Designing a minibinder for Streptococcus phosphoglycerate mutase

Target sequence: MKFYIIRHAKVNMRWPKKCTSDEFNQACKKYDGADIVAFQGSLELPVSNIYTSELIRTKQTAQQLFPLQSYQIDKRLNEVPLKAAFSSKIKLPLIFWNILGRLQWLFNSSKQEGIKASKERAEKFCDDLIYKGEDAILITHGFFMITLLKELKKRGFIEKDNGFNFDNLQVIEVKKRLLVY

Starting binder: MIRRYTFDDGSTLTIIIIRHDDDDDDDDDRRRYEFFFYYYDPDDNTLWVLYVFIYKNGNNTIFFFAVYQYRRR

The two are predicted to dock like this:
Amino acid sequence: MKFYIIRHAKVNMRWPKKCTSDEFNQACKKYDGADIVAFQGSLELPVSNIYTSELIRTKQTAQQLFPLQSYQIDKRLNEVPLKAAFSSKIKLPLIFWNILGRLQWLFNSSKQEGIKASKERAEKFCDDLIYKGEDAILITHGFFMITLLKELKKRGFIEKDNGFNFDNLQVIEVKKRLLVY
Amino acid sequence: MIRRYTFDDGSTLTIIIIRHDDDDDDDDDRRRYEFFFYYYDPDDNTLWVLYVFIYKNGNNTIFFFAVYQYRRR
């Protein structure tokens, strides 16, 4: 059994280099509604099951990469939500907003989704997917992919040698370990 | 632990992680973490430092953080 995991295409939006908390939250909201950057090409994989998240960037990626195939939307593939960790009228580097928000996620101390909730939805999704027993294409998000790949690895799926970069449109293939005689 | 990243715009991020296990470590639910994030922006020659201290005790987590800026002109 094989799964092909794809990070959505690049989104057509420029992030500010430095921002206040309100500007960061507005940028996150704008990002969630923005279209992908146009790209050329499509893929043909020997797989009919395609899953996306609810977010438009994954749906648009599926439509472009697999234009003759239908896809299923599953909210368990959504990116982990991110908003400003605290209120600030002072502009801070964008990367600090990301760091603080993901540290809150890691220590499960945010009012939004923390690591326990992300793990739970990844577990349930993987278990349902494996029970169905069919090969699948999963179009999802860079940060959530970390948790998803960990849960697949626990279930005996081994990454083909793809490295650890989660570039946009990179295809990560995972395969159930075979018994070796 | 030290990790360094360089971005396409020439900016850099250095991460230093210090995990403090209590010497009286019979209680595994009590941990202290210090993070230093050094972000250099070459466009305005500014060094930003984000310091984060995290104390975790069972299900309780306490965050302290500070931001420092150095600009050279």
């Amino acid at each position: 059994m094989k799964f092909y995991i794809i990070r959505h295409a690049k989104v057509n939006m420029r992030w500010p280099k430095k921002c206040t908390s309100d500007e960061f939250n507005q940028a996150c909201k704008k990002y969630d509604g923005a279209d992908i950057v146009a790209f050329q090409g499509s893929l043909e994989l020997p797989v009919s099951n395609i899953y996306t998240s609810e977010l438009i960037r994954t749906k648009q990626t599926a439509q472009q990469l697999f234009p003759l195939q239908s896809y299923q939307i599953d909210k368990r593939l959504n990116e982990v939500p991110l908003k400003a960790a605290f209120s600030s009228k002072i502009k801070l580097p964008l990367i600090f907003w990301n760091i603080l928000g993901r540290l809150q996620w890691l220590f499960n101390s945010s009012k939004q989704e923390g690591i326990k909730a992300s793990k739970e939805r990844a577990e349930k999704f993987c278990d349902d997917l494996i029970y169905k027993g069919e090969d699948a294409i999963l179009i999802t998000h860079g940060f959530f992919m970390i948790t998803l790949l960990k849960e697949l690895k626990k279930r005996g799926f081994i990454e083909k040698d793809n490295g650890f970069n989660f570039d946009n449109l990179q295809v990560i293939e995972v395969k159930k370990r075979l018994l070796v005689y | 632990m030290i990790r360094r990243y360089t971005f396409d715009d020439g900016s850099t991020l250095t991460i230093i992680i210090i995990r403090h296990d209590d010497d009286d470590d019979d209680d595994d639910d009590r941990r202290r973490y210090e993070f230093f994030f050094y972000y250099y922006d070459p466009d305005d020659n500014t060094l930003w430092v984000l310091y984060v201290f995290i104390y975790k005790n069972g299900n309780n987590t306490i965050f302290f953080f500070a931001v420092y800026q150095y600009r050279r002109r």

Every structure and effect described here is a model's prediction, and none has been tested by experiment.

1. Is L13M/L50S/T61H a predicted upgrade over the reference (the best binder so far, here the starting one)? No, it is a large downgrade, with no reliable placement on the target. In the reference, binder L13 covers target I95 and I99, L50 sits against target F96, I99 and L100, and T61 meets target S109. A small polar serine probably suits that hydrophobic patch poorly, but the changes cannot be judged separately.

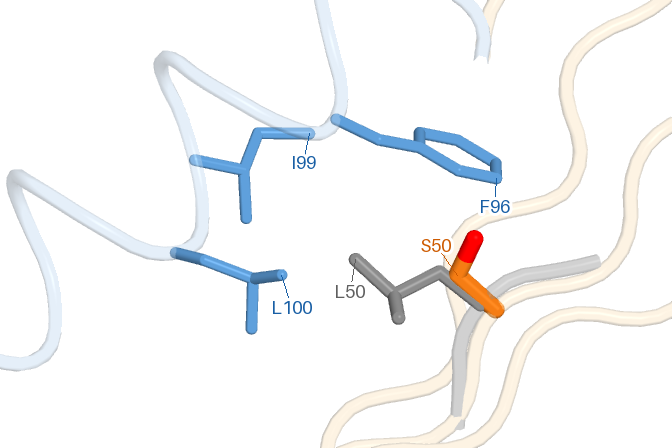
L50S laid onto the reference pose near target F96, I99 and L100, with the old side chain gray, the new one orange and target residues blue. Dashes in these pictures mark polar contacts in a single prediction; only those that persist from model to model count as bonds in the text.

2. Does L50F leave predicted binding better or worse than the reference? Far worse. The leucine's contacts with target F96, I99 and L100 give way to a complex the model cannot settle on. Phenylalanine is also hydrophobic, so the likely trouble is fitting a large, rigid ring against this helix.

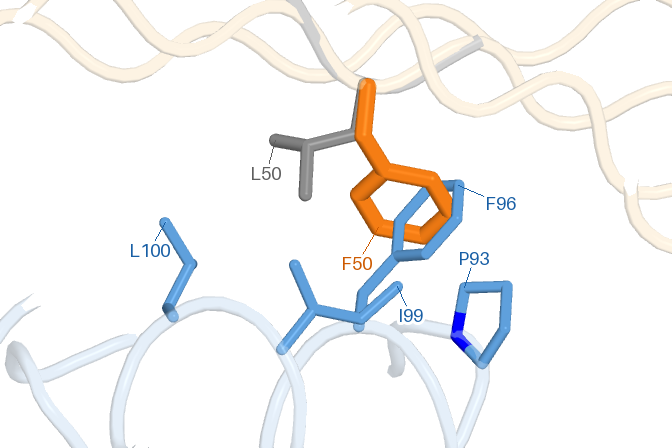
L50F laid onto the reference pose, with target P93, F96, I99 and L100.

3. Is the binder expected to bind better with L13N/L50M/F65N? No, worse. M50 and N65 keep their predecessors' partners, but N13 leaves target I99 and only grazes I95. The binder shifts, F7 loses target I95, and the salt bridges from D9 to target K17 and D44 to target K18 break. Putting polar amides against hydrophobic surface is a plausible cause.

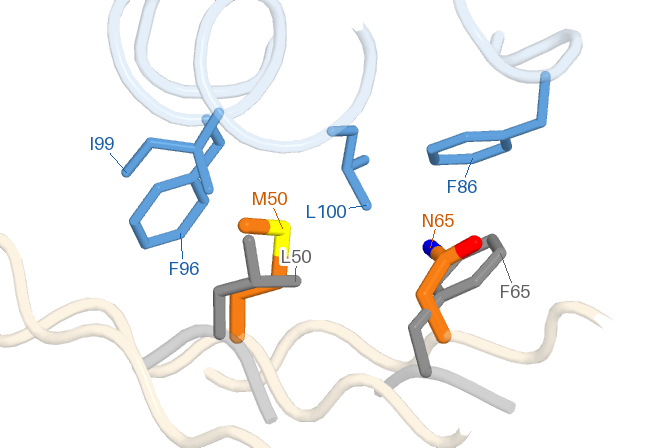
L50M and F65N with target F86, F96, I99 and L100.

4. Does computed binding rise after F7Y/Y39S/D41G? No, it falls steeply, and no dependable pose emerges. In the reference, F7 touches target I95, Y39 spans target P93, I95 and F96, and D41 pairs with target K17 and K18. The variant removes both a broad ring and a negative charge, and either loss could matter.

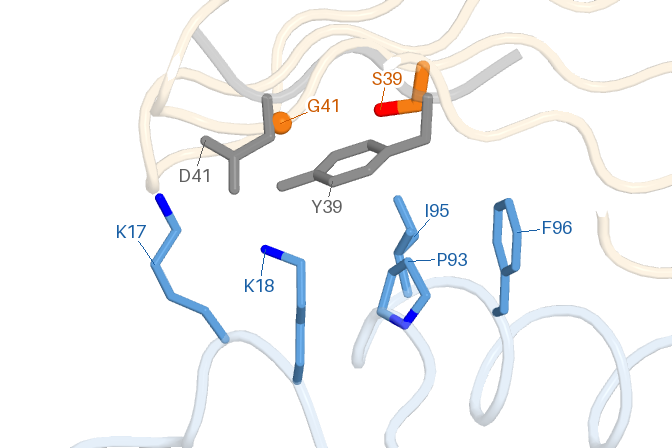
Y39S and D41G laid onto the reference pose, with target K17, K18, P93, I95 and F96.

5. Any predicted binding penalty from L50A? Yes, a penalty. Alanine still touches target F96 but no longer reaches I99 or L100. Binder F37 picks up target F96, while D41 loses its bridge to target K17. Taken with L50F, this suggests that the position needs a medium-sized hydrophobic side chain.

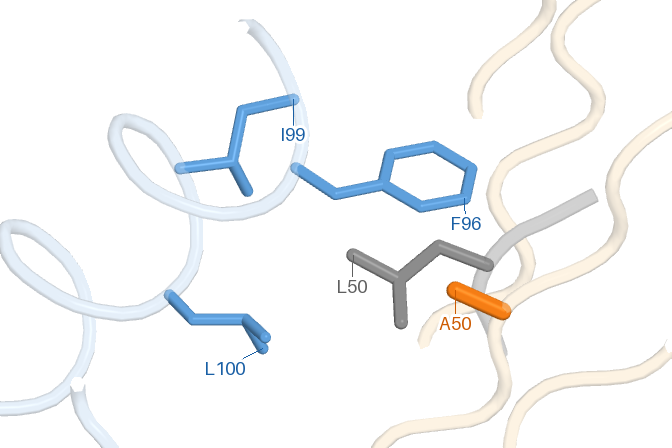
L50A with target F96, I99 and L100.

6. Is D43Q an upgrade in the model? No, it is a large downgrade, leaving the binder's position uncertain. D43 lies in a loop and forms a salt bridge with target K17. Glutamine can hydrogen-bond but has no charge, so the bridge appears important, although a change in loop shape could also contribute.

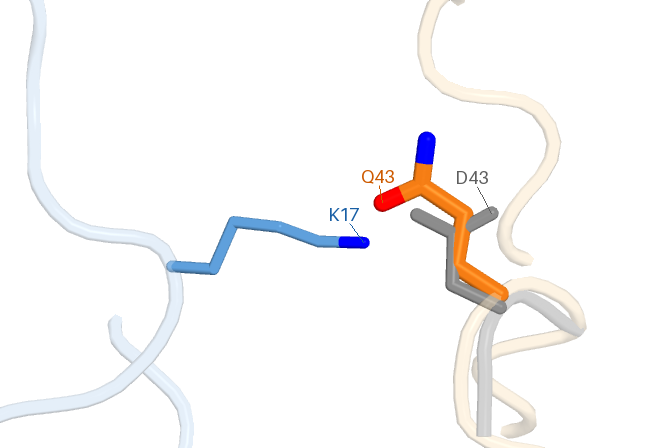
D43Q laid onto the reference pose, with target K17.

7. Does L13T/F63Y/V67F leave modelled binding better or worse? Far worse. T13 loses target I95 and I99, and Y63 only brushes target L103 and Q104, where phenylalanine sat firmly. F67 retains target L92 and F96. New contacts appear at binder F7 and D8, but D9 and D41 both let go of target K17. Poorer coverage of the helix may contribute, though no change is isolated.

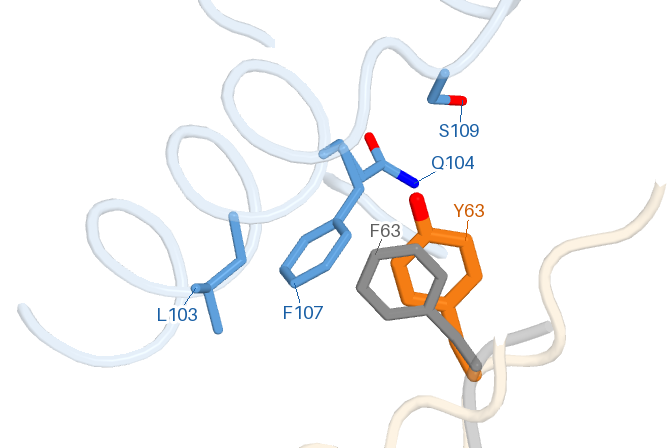
F63Y with target L103, Q104, F107 and S109.

8. Is the binder predicted to bind better with V49R/K56Y/F65W? No, about the same. Binder positions 49 and 56 have only marginal contact before or after. W65 keeps target F86 but loses L100, and D9 loses its bridge to target K17. The interface seems able to absorb these losses.

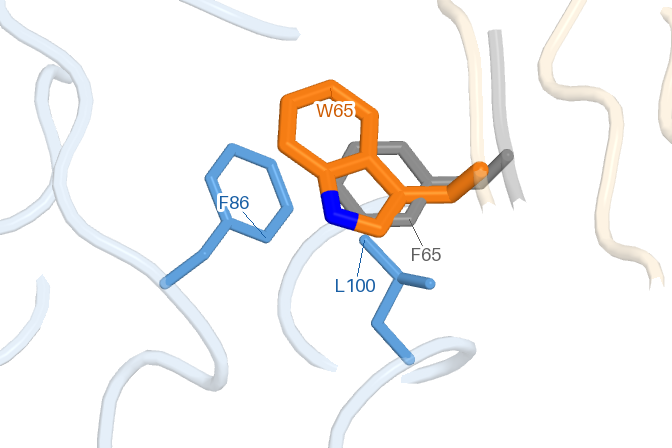
F65W with target F86 and L100.

9. Does predicted binding rise after T61V? No, it stays flat. Valine has nearly the shape of threonine and meets the same target loop residue, S109, so the hydroxyl seems dispensable. The bridge from D9 to target K17 again disappears without evident cost.

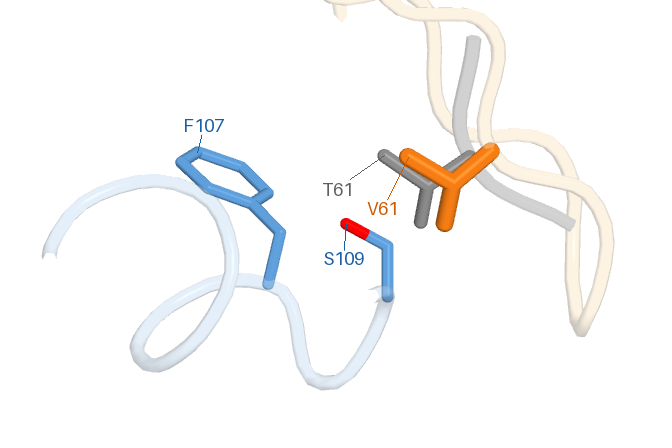
T61V with target F107 and S109.

10. Any computed binding penalty from D28I/F35Y/I54V? None, and no bonus either. Binder position 28 stays away from the target. Y35 touches target L103 and F107 lightly, where F35 rested on L103, and the smaller V54 still reaches target F107. These modest swaps appear to be tolerated together.

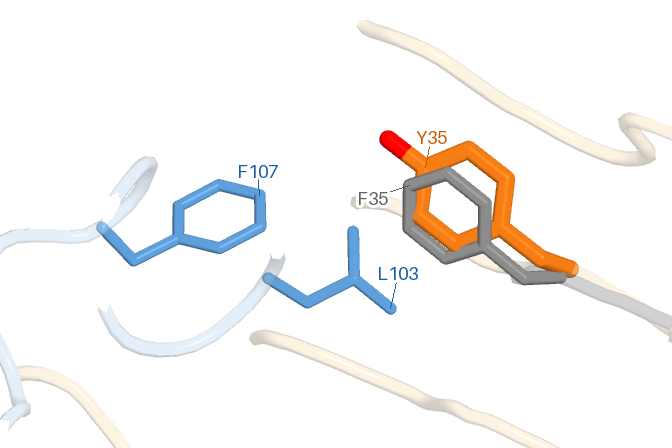
F35Y with target L103 and F107.

11. Is D44E a predicted upgrade over the reference? Yes, it is an upgrade, and this variant becomes the reference. Both acids form a salt bridge from the binder's loop to target K18, and binder L13 actually loses target I95. Glutamate's extra carbon may let the charges meet more comfortably, but the contacts alone do not explain the gain.

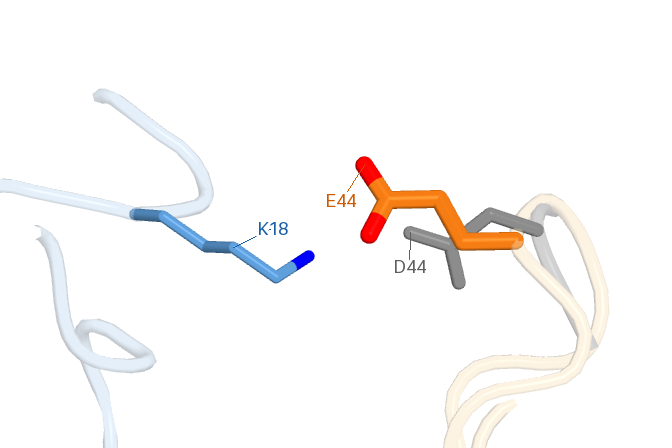
D44E with target K18.

12. Does Y33Q leave expected binding better or worse than the new reference? Far worse. Glutamine still touches target F107, but the binder shifts: F35 loses target L103, and Y5 finds target G142 and F143, with a hydrogen bond to the F143 backbone. Ring-to-ring contact between Y33 and target F107 probably helps hold the original arrangement.

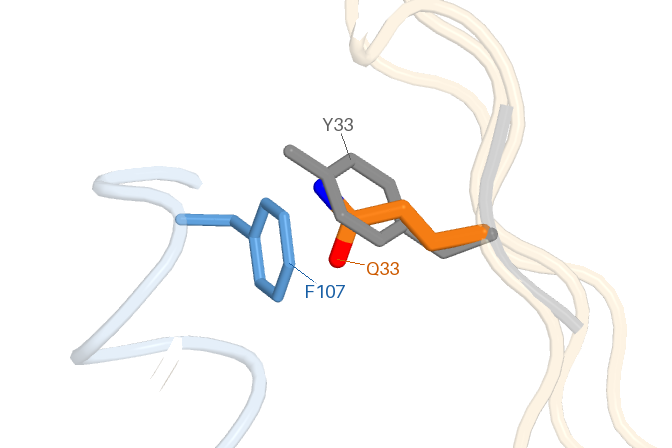
Y33Q with target F107.

13. Is the binder modelled to bind better with F35D? No, worse. In the current reference, F35 lies against target L103 and F107, and aspartate holds neither. The binder moves, L13 loses target I99 and F63 loses target F107, despite new contacts from R3 to target E159 and from Y5 to target G142 and F143. A short, charged side chain is probably a poor match for this nonpolar surface.

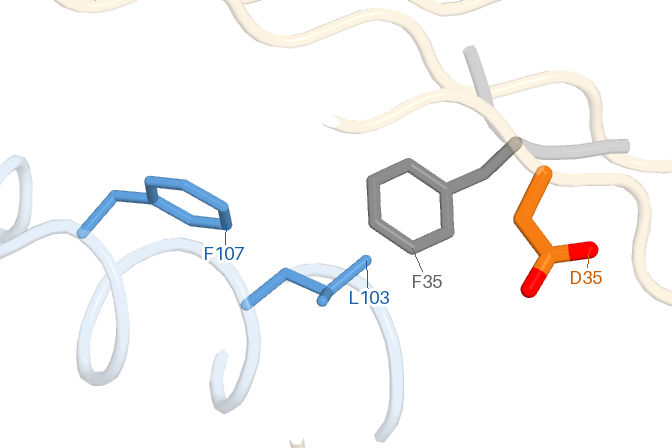
F35D with target L103 and F107.

14. Does computed binding rise after I54V/F63M/V67I? Yes, it rises, and the reference now carries these changes along with D44E. V54 keeps target F107, while M63 keeps target L103, Q104 and F107 but gives up S109. I67 adds target F86 to the valine's L92 and F96. Methionine's flexibility and isoleucine's extra reach could each improve the fit, but the gain belongs to the set.

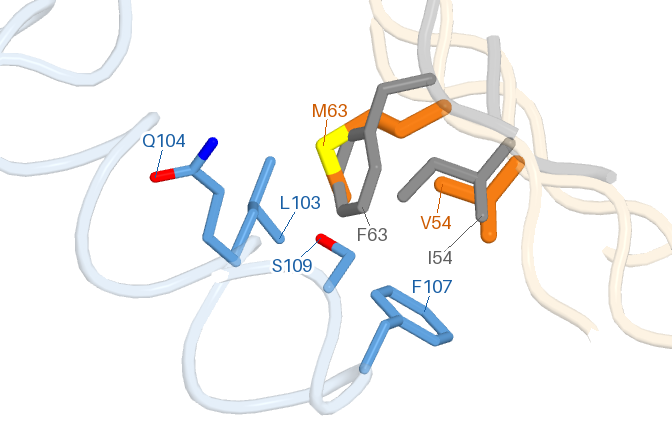
F63M and I54V with target L103, Q104, F107 and S109.

15. Any predicted binding penalty from M1G/F35Y/F37I? None, and no bonus either. Binder position 1 is outside the interface, and Y35 preserves contact with target L103 and F107. I37 keeps target I99 and trades L103 for F96. Meanwhile L13 regains target I95 and L50 loses target I99, so hydrophobic contact seems to be redistributed with little net effect.

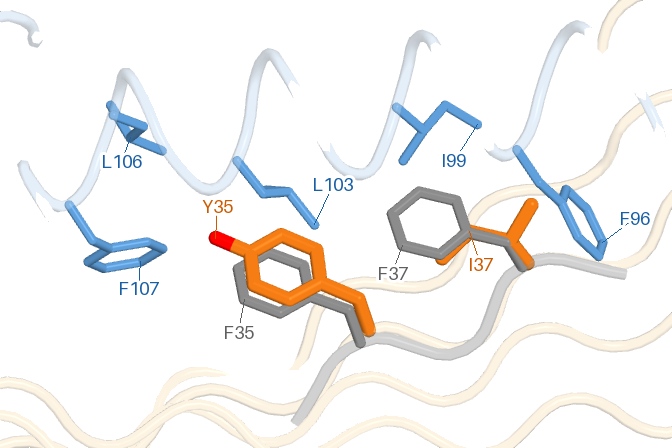
F35Y and F37I with target F96, I99, L103, L106 and F107.

16. Is F35Y/F37I/F53V an upgrade in the model? No, it is a sideways move. Binder position 53 makes no lasting contact with either side chain. The previous variant's rearrangement recurs, and M63 also loses target F107. This supports the inference that position 35 accepts either ring and position 37 can do without one.

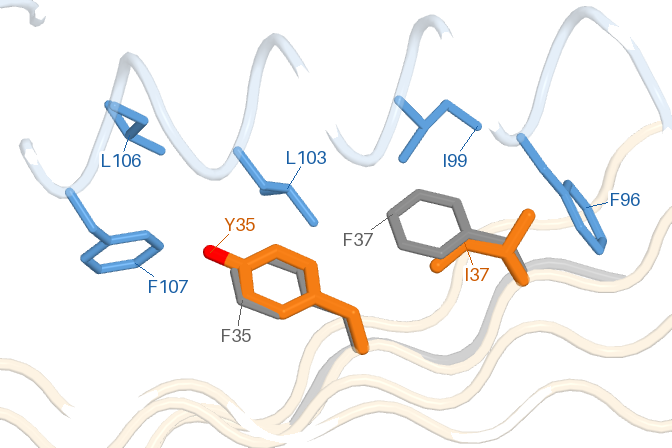
F35Y and F37I with target F96, I99, L103, L106 and F107.

17. Does F7V/F35L/E44D leave predicted binding better or worse? Worse. V7 loses target I95, and L35 loses target F107 and only skims L103, although T61 gains F107. D44 still pairs with target K18, but it undoes an earlier favorable change. That reversal and the two missing rings could each contribute.

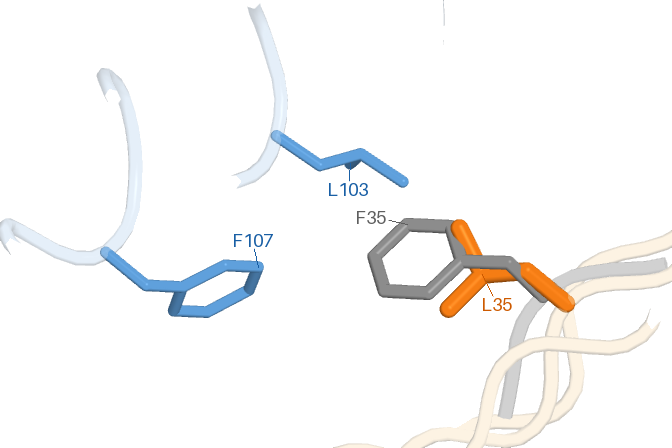
F35L with target L103 and F107.

18. Is the binder expected to bind better with W48L/V52Y/F65Y? No, far worse. L48 keeps target P93 and F96 but lacks tryptophan's reach to K18 and L92. Y52 adds target L100 to L103, while Y65 loses target F86 and L100. Binder L50 also loses target I99, and M63 loses target L103 and Q104. The bulky Y52 may crowd its neighbors, though the smaller L48 or the hydroxyl of Y65 could matter as much.

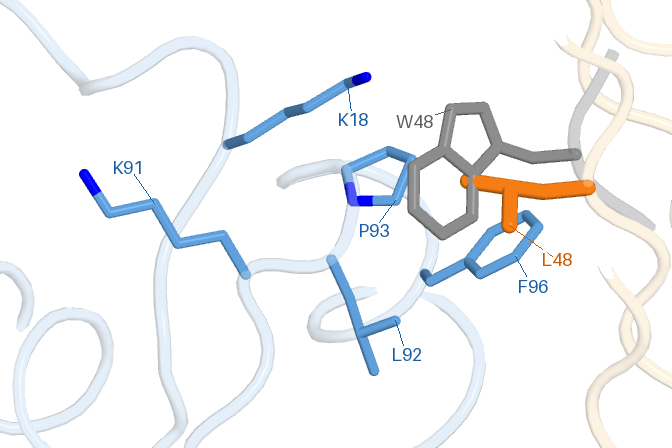
W48L with target K18, K91, L92, P93 and F96.

The best design overall is the starting binder with D44E/I54V/F63M/V67I. It is predicted to bind better than the start, with a confidently modelled interface.

Final binder: MIRRYTFDDGSTLTIIIIRHDDDDDDDDDRRRYEFFFYYYDPDENTLWVLYVFVYKNGNNTIMFFAIYQYRRR

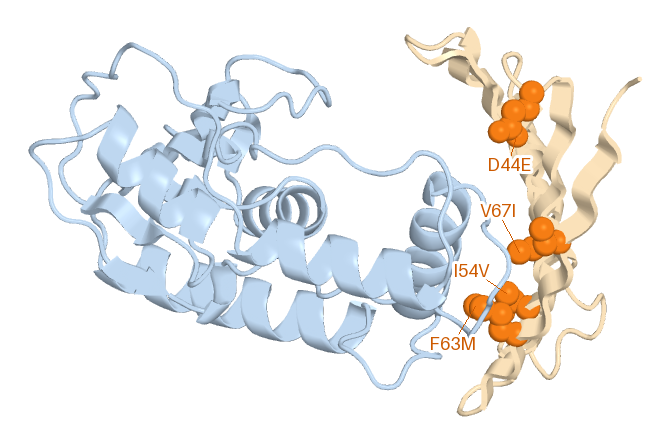
The whole final complex, with the target pale blue, the binder pale orange and side chains that differ from the start as orange spheres.

For this target, the predictions favor hydrophobic strands laid across the helical surface from I95 to F107. At the center, they favor leucine at binder position 50 over either alanine or phenylalanine. They favor rings near target F107, with tyrosine at binder position 33 and phenylalanine or tyrosine at 35. The best design also keeps F7, L13, Y39 and W48 around target L92 to I99, and uses V52, V54, M63, F65 and I67 to extend the nonpolar face, although these positions were only varied in combinations.

Beside that face, the predictions favor an acidic patch opposite target K17 and K18, made of binder D41, D43 and E44. The bridge from binder D9 seems less important, and positions 37 and 61 allow some variation. The changes to avoid, on these predictions, are neutralizing D43, replacing the rings at 33 or 35 with polar or charged side chains, and making position 50 much smaller or bulkier.